Designing a minibinder for a PqqD family protein

The target is a PqqD family protein from Calditrichota.

Target sequence: MAATHEQRGRSFLAQRPQWNRKWEKGENGLTVILVPKFGNHLLGRWLMARLRNPYYRLRLDEIGSFVWEHCSGDLSVQEIGARLGQRFGDTVEPVYERLDLFLRSLERSKSIVWR

Starting binder sequence: MKKKVYLIAKISESRYNVYSTELDEEEYKKYKMAVEEFNEEFDSIDFSEEFVEDLKMAFGVLKYLGSFSAEDSDFELIKIIE

Modelled complex:
Amino acid sequence: MAATHEQRGRSFLAQRPQWNRKWEKGENGLTVILVPKFGNHLLGRWLMARLRNPYYRLRLDEIGSFVWEHCSGDLSVQEIGARLGQRFGDTVEPVYERLDLFLRSLERSKSIVWR
Amino acid sequence: MKKKVYLIAKISESRYNVYSTELDEEEYKKYKMAVEEFNEEFDSIDFSEEFVEDLKMAFGVLKYLGSFSAEDSDFELIKIIE
Repeated sequence: MAATHEQRGRSFLAQRPQWNRKWEKGENGLTVILVPKFGNHLLGRWLMARLRNPYYRLRLDEIGSFVWEHCSGDLSVQEIGARLGQRFGDTVEPVYERLDLFLRSLERSKSIVWR
Repeated sequence: MKKKVYLIAKISESRYNVYSTELDEEEYKKYKMAVEEFNEEFDSIDFSEEFVEDLKMAFGVLKYLGSFSAEDSDFELIKIIE
């Protein structure tokens, strides 16, 4: 019962996604999230110190970049979805289902946390 | 005290690269933990080849042995065979 889609769905709209990773703008002006290749534990730090590049570059498209820009922790999912619809219209429909999938992907990579 | 270890990396829906290396017991434990963390954290094939290059950088030579095709079935992105 706990953590069902239905229960998460009600609280999901009220949650506030907040950046948990460094990010930068790529050459095309879109967001690139810097995801550490290994965890922040002794082995992970040992590995990352030996790498030429310790980050995977998670490149976002235009819609993803727009969502990311609104993940300061100040906006609820409901508010972000409303702004998505205003900016992109029908191309983002169904907006909250798509937003749910995208934010879950970001959470899996620990790119966001929930405020 | 090194032993031969094989690594299979999924690089597309149907293609797999095969590598070999030699690792002592301590290196093997670290190698295995790194692979397990990668498989746990990532489910996109976009990073598999980069991860292989990272293992090469951290642990030394990974000899490419070839590739093979198979249907997309079970999918650890990276599999170790000793």

Nothing here was measured in an experiment: the structures and binding effects are all computational predictions.

How does a design with isoleucine in place of Ala58 compare with the starting binder in predicted affinity? It outperforms it. In the binder's second helix, alanine only grazes the target's Trp46, Leu47 and Arg50, whereas isoleucine settles against them and reaches Leu51 too. The larger hydrophobic side chain probably fills space that alanine leaves empty. The mutation is kept.

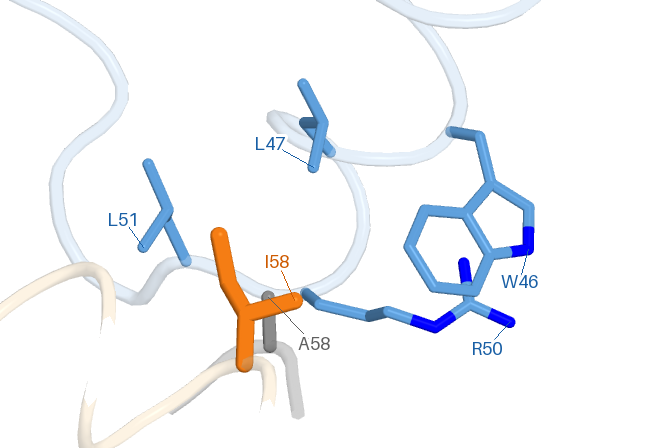
Isoleucine (orange) in place of Ala58 (gray), with the target's Trp46, Leu47, Arg50 and Leu51 in blue. Dashes in these pictures mark polar contacts in a single prediction; the text follows the consensus of the predictions, so the two can differ.

Is a design with glycine in place of Ala34 and isoleucine in place of Phe51 predicted to improve on the best design so far? No, it is a large step backward. Ala34 in the binder's first helix and Phe51 in its second both rest against the target's Phe38, and once they change, the binder cannot be placed reliably. Glycine may loosen the helix, and isoleucine may substitute poorly for a ring, but their effects cannot be separated. Both are dropped.

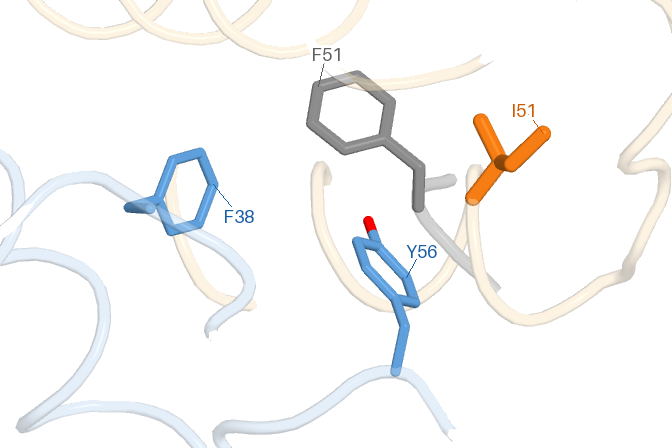
Isoleucine in place of Phe51, overlaid on the earlier design's pose, with the target's Phe38 and Tyr56.

With arginine in place of Lys10 and methionine in place of Glu41, is the binder expected to be stronger or weaker? Stronger. Position 10, in its first strand, makes no lasting target contact either way. In the first helix, Glu41 forms a salt bridge with the target's Lys110, while methionine lies against Val35, Tyr56 and Ser109 instead. Among other shifts, the binder's Ile58 gains contact with the target's Phe38 as the binder's Glu37 loses it. Methionine's nonpolar packing is a plausible explanation, though neither mutation is tested alone. Both are carried forward.

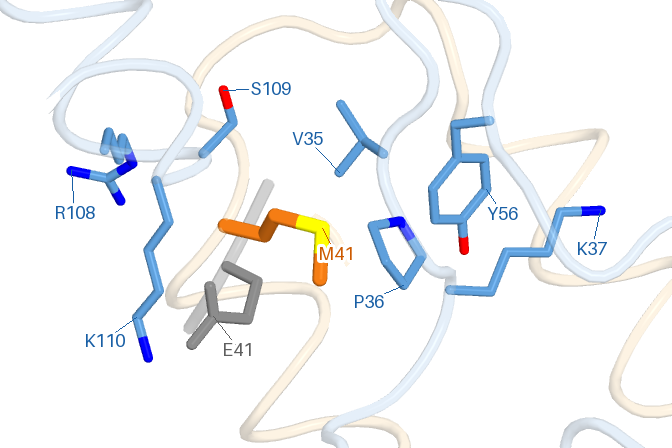
Methionine in place of Glu41, with target residues including Val35, Tyr56, Ser109 and Lys110.

Could tyrosine in place of Phe47 boost binding? No, it is predicted to reduce it. From a binder loop, phenylalanine lies across the target's Tyr56, Arg57 and Leu58. Tyrosine loses the Arg57 contact, perhaps because the ring shifts to accommodate its hydroxyl group. Phe47 stays.

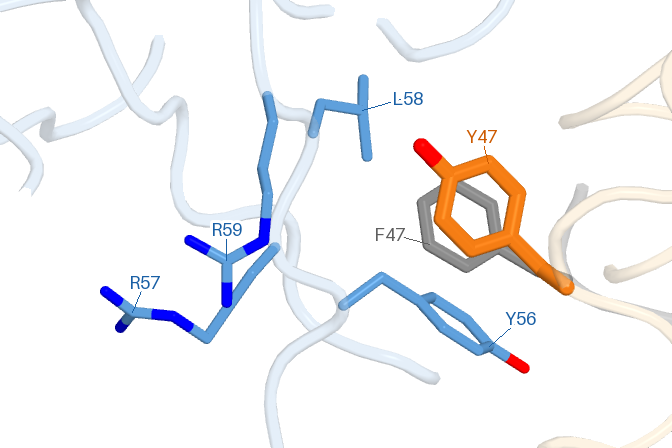
Tyrosine in place of Phe47, with the target's Tyr56, Arg57, Leu58 and Arg59.

How does a design with glutamate in place of Met57 compare with the best design so far? Its predicted affinity is higher. This second-helix position keeps its contact with the target's Leu51 and adds a hydrogen bond to the backbone of Arg52. Glutamate seems to suit this target loop because its carbon stem can still pack while its tip accepts a hydrogen bond. The mutation is kept.

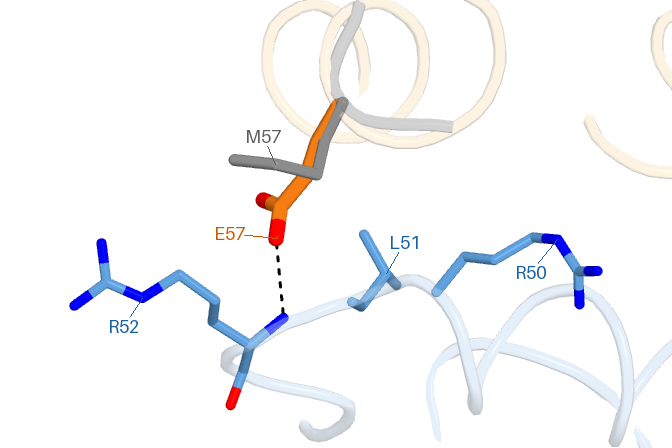
Glutamate in place of Met57, with the target's Arg50, Leu51 and Arg52.

Is threonine in place of Ser44 predicted to be an improvement? No, the designs are roughly equal. Neither side chain at this binder loop position touches the target consistently, so the extra methyl group presumably has little to act on. Ser44 stays.

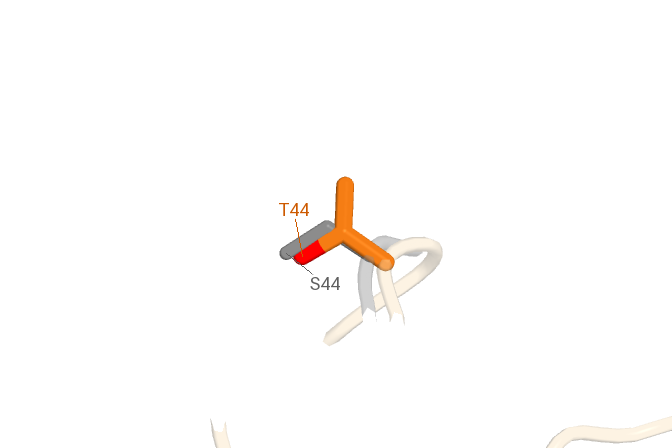
Threonine in place of Ser44, with no target residue near enough to show.

Would alanine in place of Phe59 make a stronger or weaker binder? Far weaker, according to the prediction. Phe59, in the second helix, leans on the target's Leu47, and with alanine the modelled complex has no dependable arrangement. The ring may anchor this hydrophobic patch, support the binder's own fold, or both. Phe59 stays.

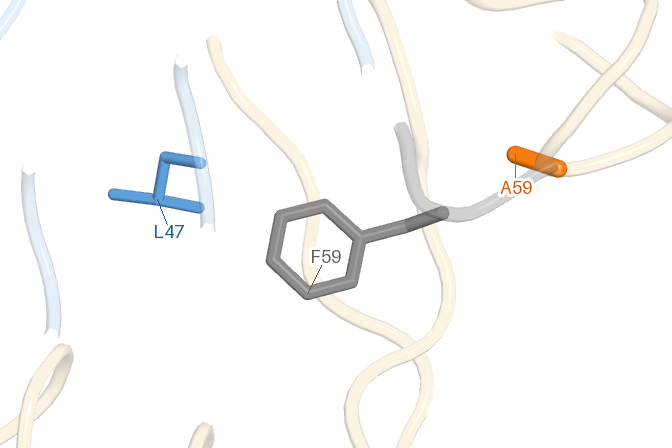
Alanine in place of Phe59, overlaid on the earlier design's pose, with the target's Leu47.

Could alanine in place of Ser48, together with aspartate in place of Glu71, boost binding? No, predicted binding stays level. Position 48 in the binder's second helix and position 71 in a loop have no persistent target contact before or after. Neither mutation is kept.

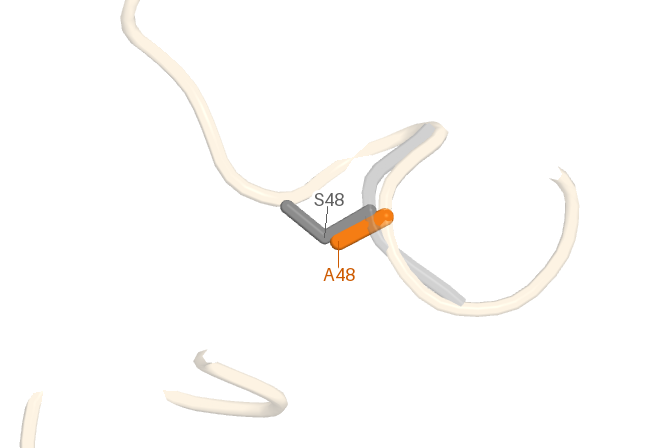
Alanine in place of Ser48, with no target residue near enough to show.

How does a design with tyrosine in place of Glu22 compare with the best design so far? It matches it closely in predicted affinity. Neither residue engages the target from this spot in the binder's second strand. Elsewhere, the binder's Glu57 gains packing against the target's Arg52, without evident benefit. Glu22 stays.

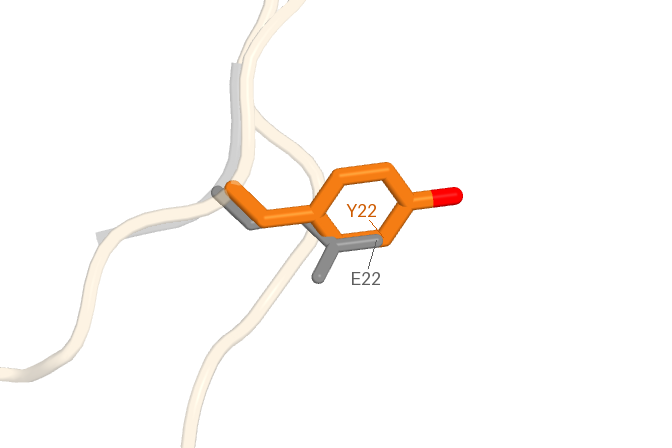
Tyrosine in place of Glu22, with no target residue close enough to draw.

Is glutamine in place of Phe47 predicted to be an improvement? No, it is a step backward. Glutamine still meets the target's Tyr56 but gives up Arg57 and Leu58. A slender polar side chain probably covers this target strand less well than a broad hydrophobic ring. The mutation is dropped.

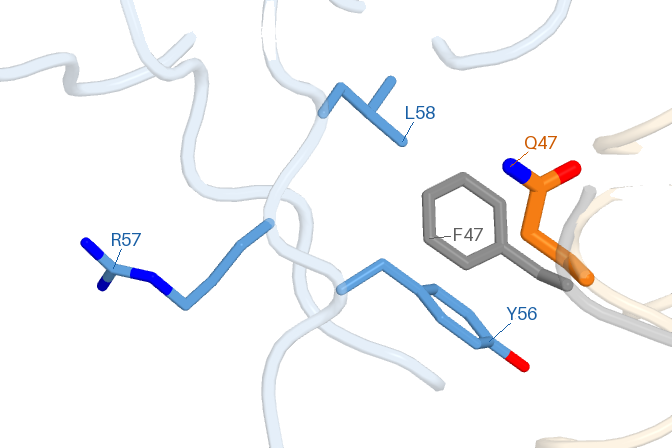
Glutamine in place of Phe47, with the target's Tyr56, Arg57 and Leu58.

Would lysine in place of Ala34 make a stronger or weaker binder? It is predicted to be much weaker. Alanine fits against the target's Phe38, whereas lysine leaves the binder's placement uncertain. There is probably little room for a long, charged side chain beside that ring. Ala34 stays.

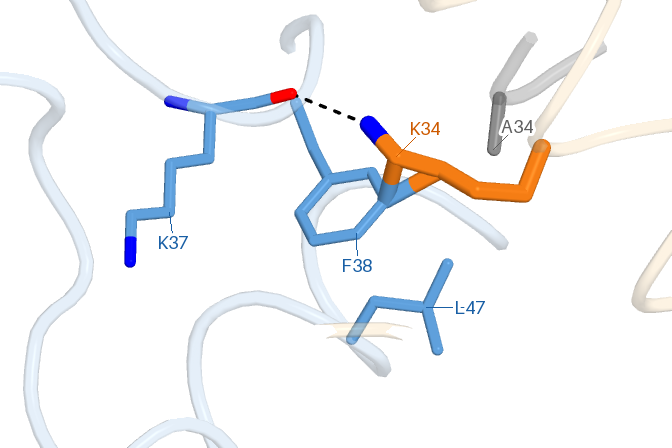
Lysine in place of Ala34, with the target's Lys37, Phe38 and Leu47.

Could valine in place of Ile58 boost binding? No, it is expected to reduce it. Valine, one carbon smaller, still contacts the target's Trp46, Arg50 and Leu51 but loses Phe38 and Leu47. Since alanine also trails isoleucine, this site appears to need enough hydrophobic bulk to span the patch. Ile58 stays.

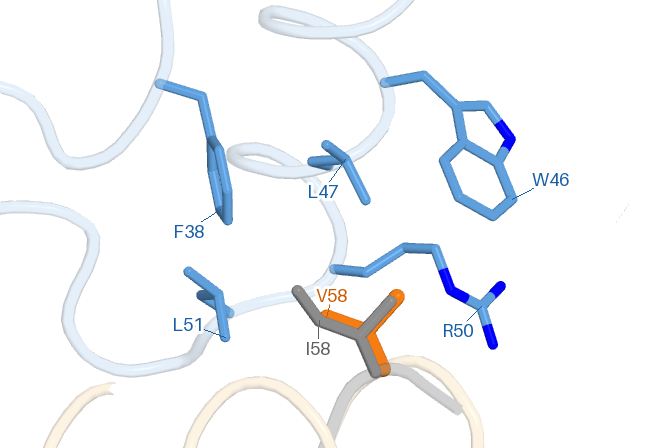
Valine in place of Ile58, with the target's Phe38, Trp46, Leu47, Arg50 and Leu51.

How does a design with phenylalanine in place of Glu50 compare with the best design so far? Its predicted affinity falls far short. Glu50, in the second helix, rests against the target's Lys37 and Tyr56 and forms a salt bridge with the lysine. Phenylalanine merely brushes Tyr56, and the binder's own Phe38 and Met41 lose contact with that tyrosine. The charge pair may help seat this whole region. Glu50 stays.

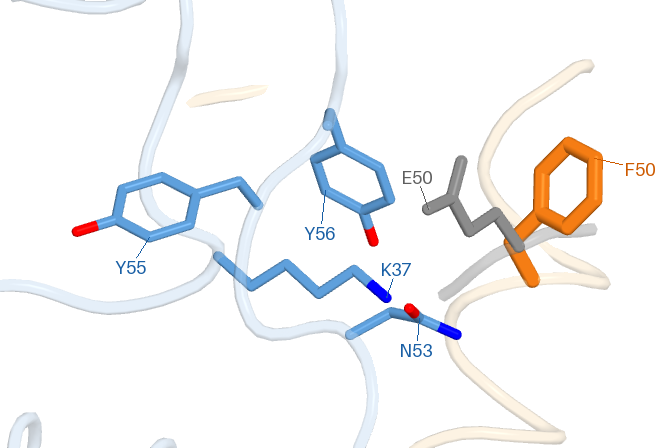
Phenylalanine in place of Glu50, with the target's Lys37, Asn53, Tyr55 and Tyr56.

Is methionine in place of Phe47 predicted to be an improvement? No, it is a large step backward. Methionine keeps the target's Leu58 but loses Tyr56 and Arg57, while the binder's Met41 parts from the target's Tyr56 and Ser109. Tyrosine and glutamine both keep the Tyr56 contact and cost less, which suggests that it matters especially and that hydrophobicity alone is not enough. Phe47 stays.

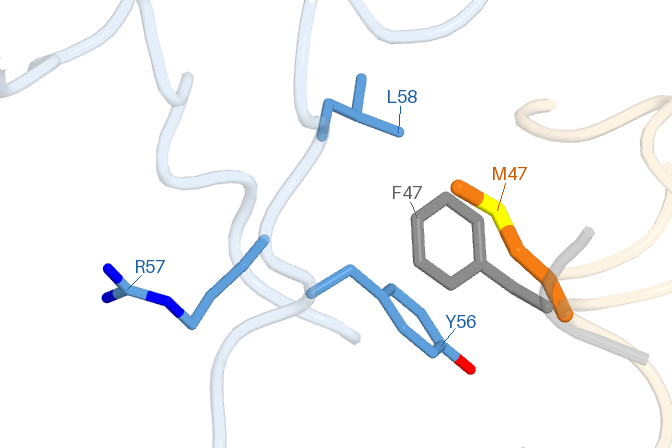
Methionine in place of Phe47, with the target's Tyr56, Arg57 and Leu58.

Would arginine in place of Glu50 make a stronger or weaker binder? Far weaker, as modelled. The salt bridge to the target's Lys37 disappears, and arginine only skims Tyr56. The binder's Met41 and Phe47 also lose the target's Tyr56 and Arg57, respectively. As with phenylalanine, the missing negative charge is the likely cause, here perhaps with added repulsion. The mutation is dropped.

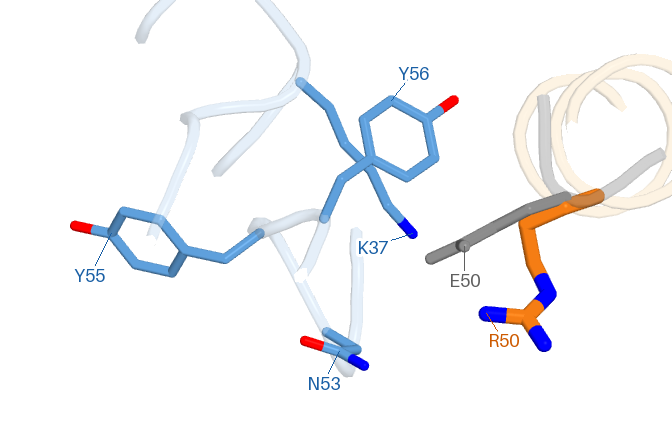
Arginine in place of Glu50, with the target's Lys37, Asn53, Tyr55 and Tyr56.

Could alanine in place of Met33, together with aspartate in place of Glu82, boost binding? No, binding is expected to stay level. Met33, in the first helix, lies against the target's Leu43, which alanine scarcely reaches. Position 82, at the binder's end, has no regular target contact either way. The Leu43 contact may be dispensable, or its loss may be offset by changes such as a new salt bridge from the binder's Glu57 to the target's Arg52. Neither mutation is kept.

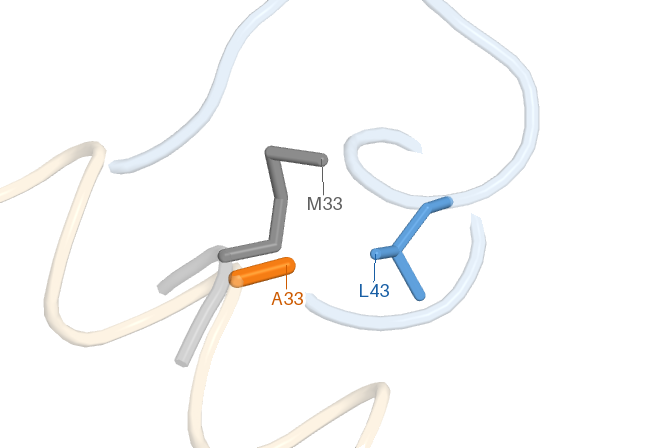
Alanine in place of Met33, with the target's Leu43.

How does a design with aspartate in place of Glu37 and leucine in place of Phe59 compare with the best design so far? It falls far short in predicted affinity. From the first helix, Glu37 hydrogen bonds to the target's His41 and the backbone of Gly39, which the shorter aspartate hardly reaches. Leucine loses Phe59's contact with the target's Leu47, and the binder's Phe51 and Ile58 part from the target's Phe38 and Trp46, respectively. Either shortened side chain, or both, could be responsible. Both mutations are dropped.

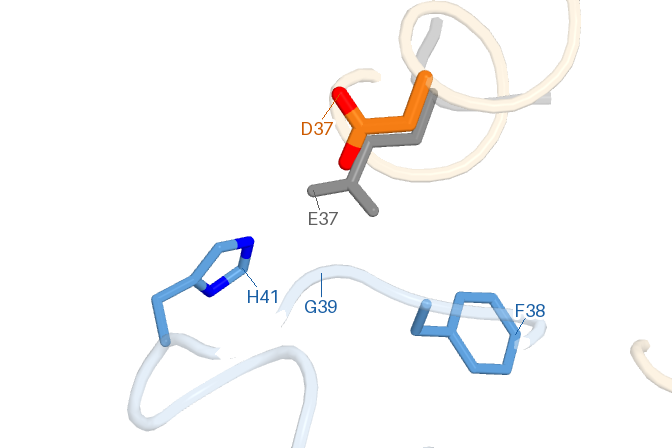
Aspartate in place of Glu37, with the target's Phe38, Gly39 and His41.

Which design comes out best overall? It has arginine in place of Lys10, methionine in place of Glu41, glutamate in place of Met57 and isoleucine in place of Ala58. It is predicted to bind far better than the starting design, and its interface is modelled with confidence.

Final binder sequence: MKKKVYLIARISESRYNVYSTELDEEEYKKYKMAVEEFNEMFDSIDFSEEFVEDLKEIFGVLKYLGSFSAEDSDFELIKIIE

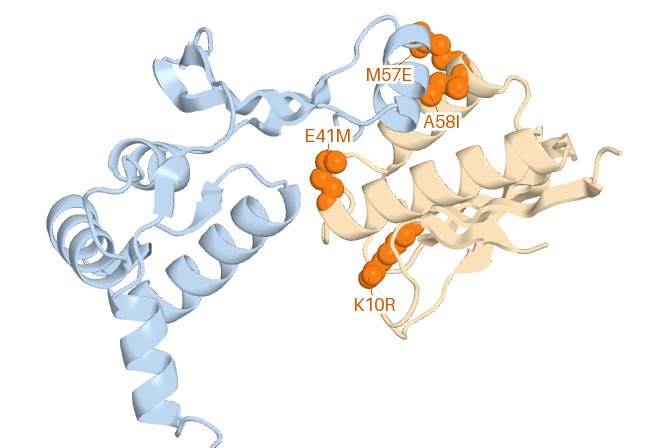
The final complex, with the target in pale blue, the binder in pale orange and the side chains that differ from the start as orange spheres.

What does this target want from a binder? The predictions favor close hydrophobic packing around the target's Phe38, Trp46, Leu47 and Leu51, supplied by isoleucine at binder position 58, phenylalanine at 59 and a small alanine at 34. Along the target's Tyr56 to Leu58, they favor phenylalanine at binder position 47. They also favor glutamate at 50, pairing with the target's Lys37, and at 57, bonding to the backbone of its Arg52. The binder's Glu37, Met41 and Phe51 look useful too, though each is changed only alongside another mutation.

The predictions argue against shrinking binder positions 58 or 59, putting lysine at 34, removing the negative charge at 50, or exchanging Phe47 even for tyrosine. Designs that change only positions outside the interface leave predicted binding about the same.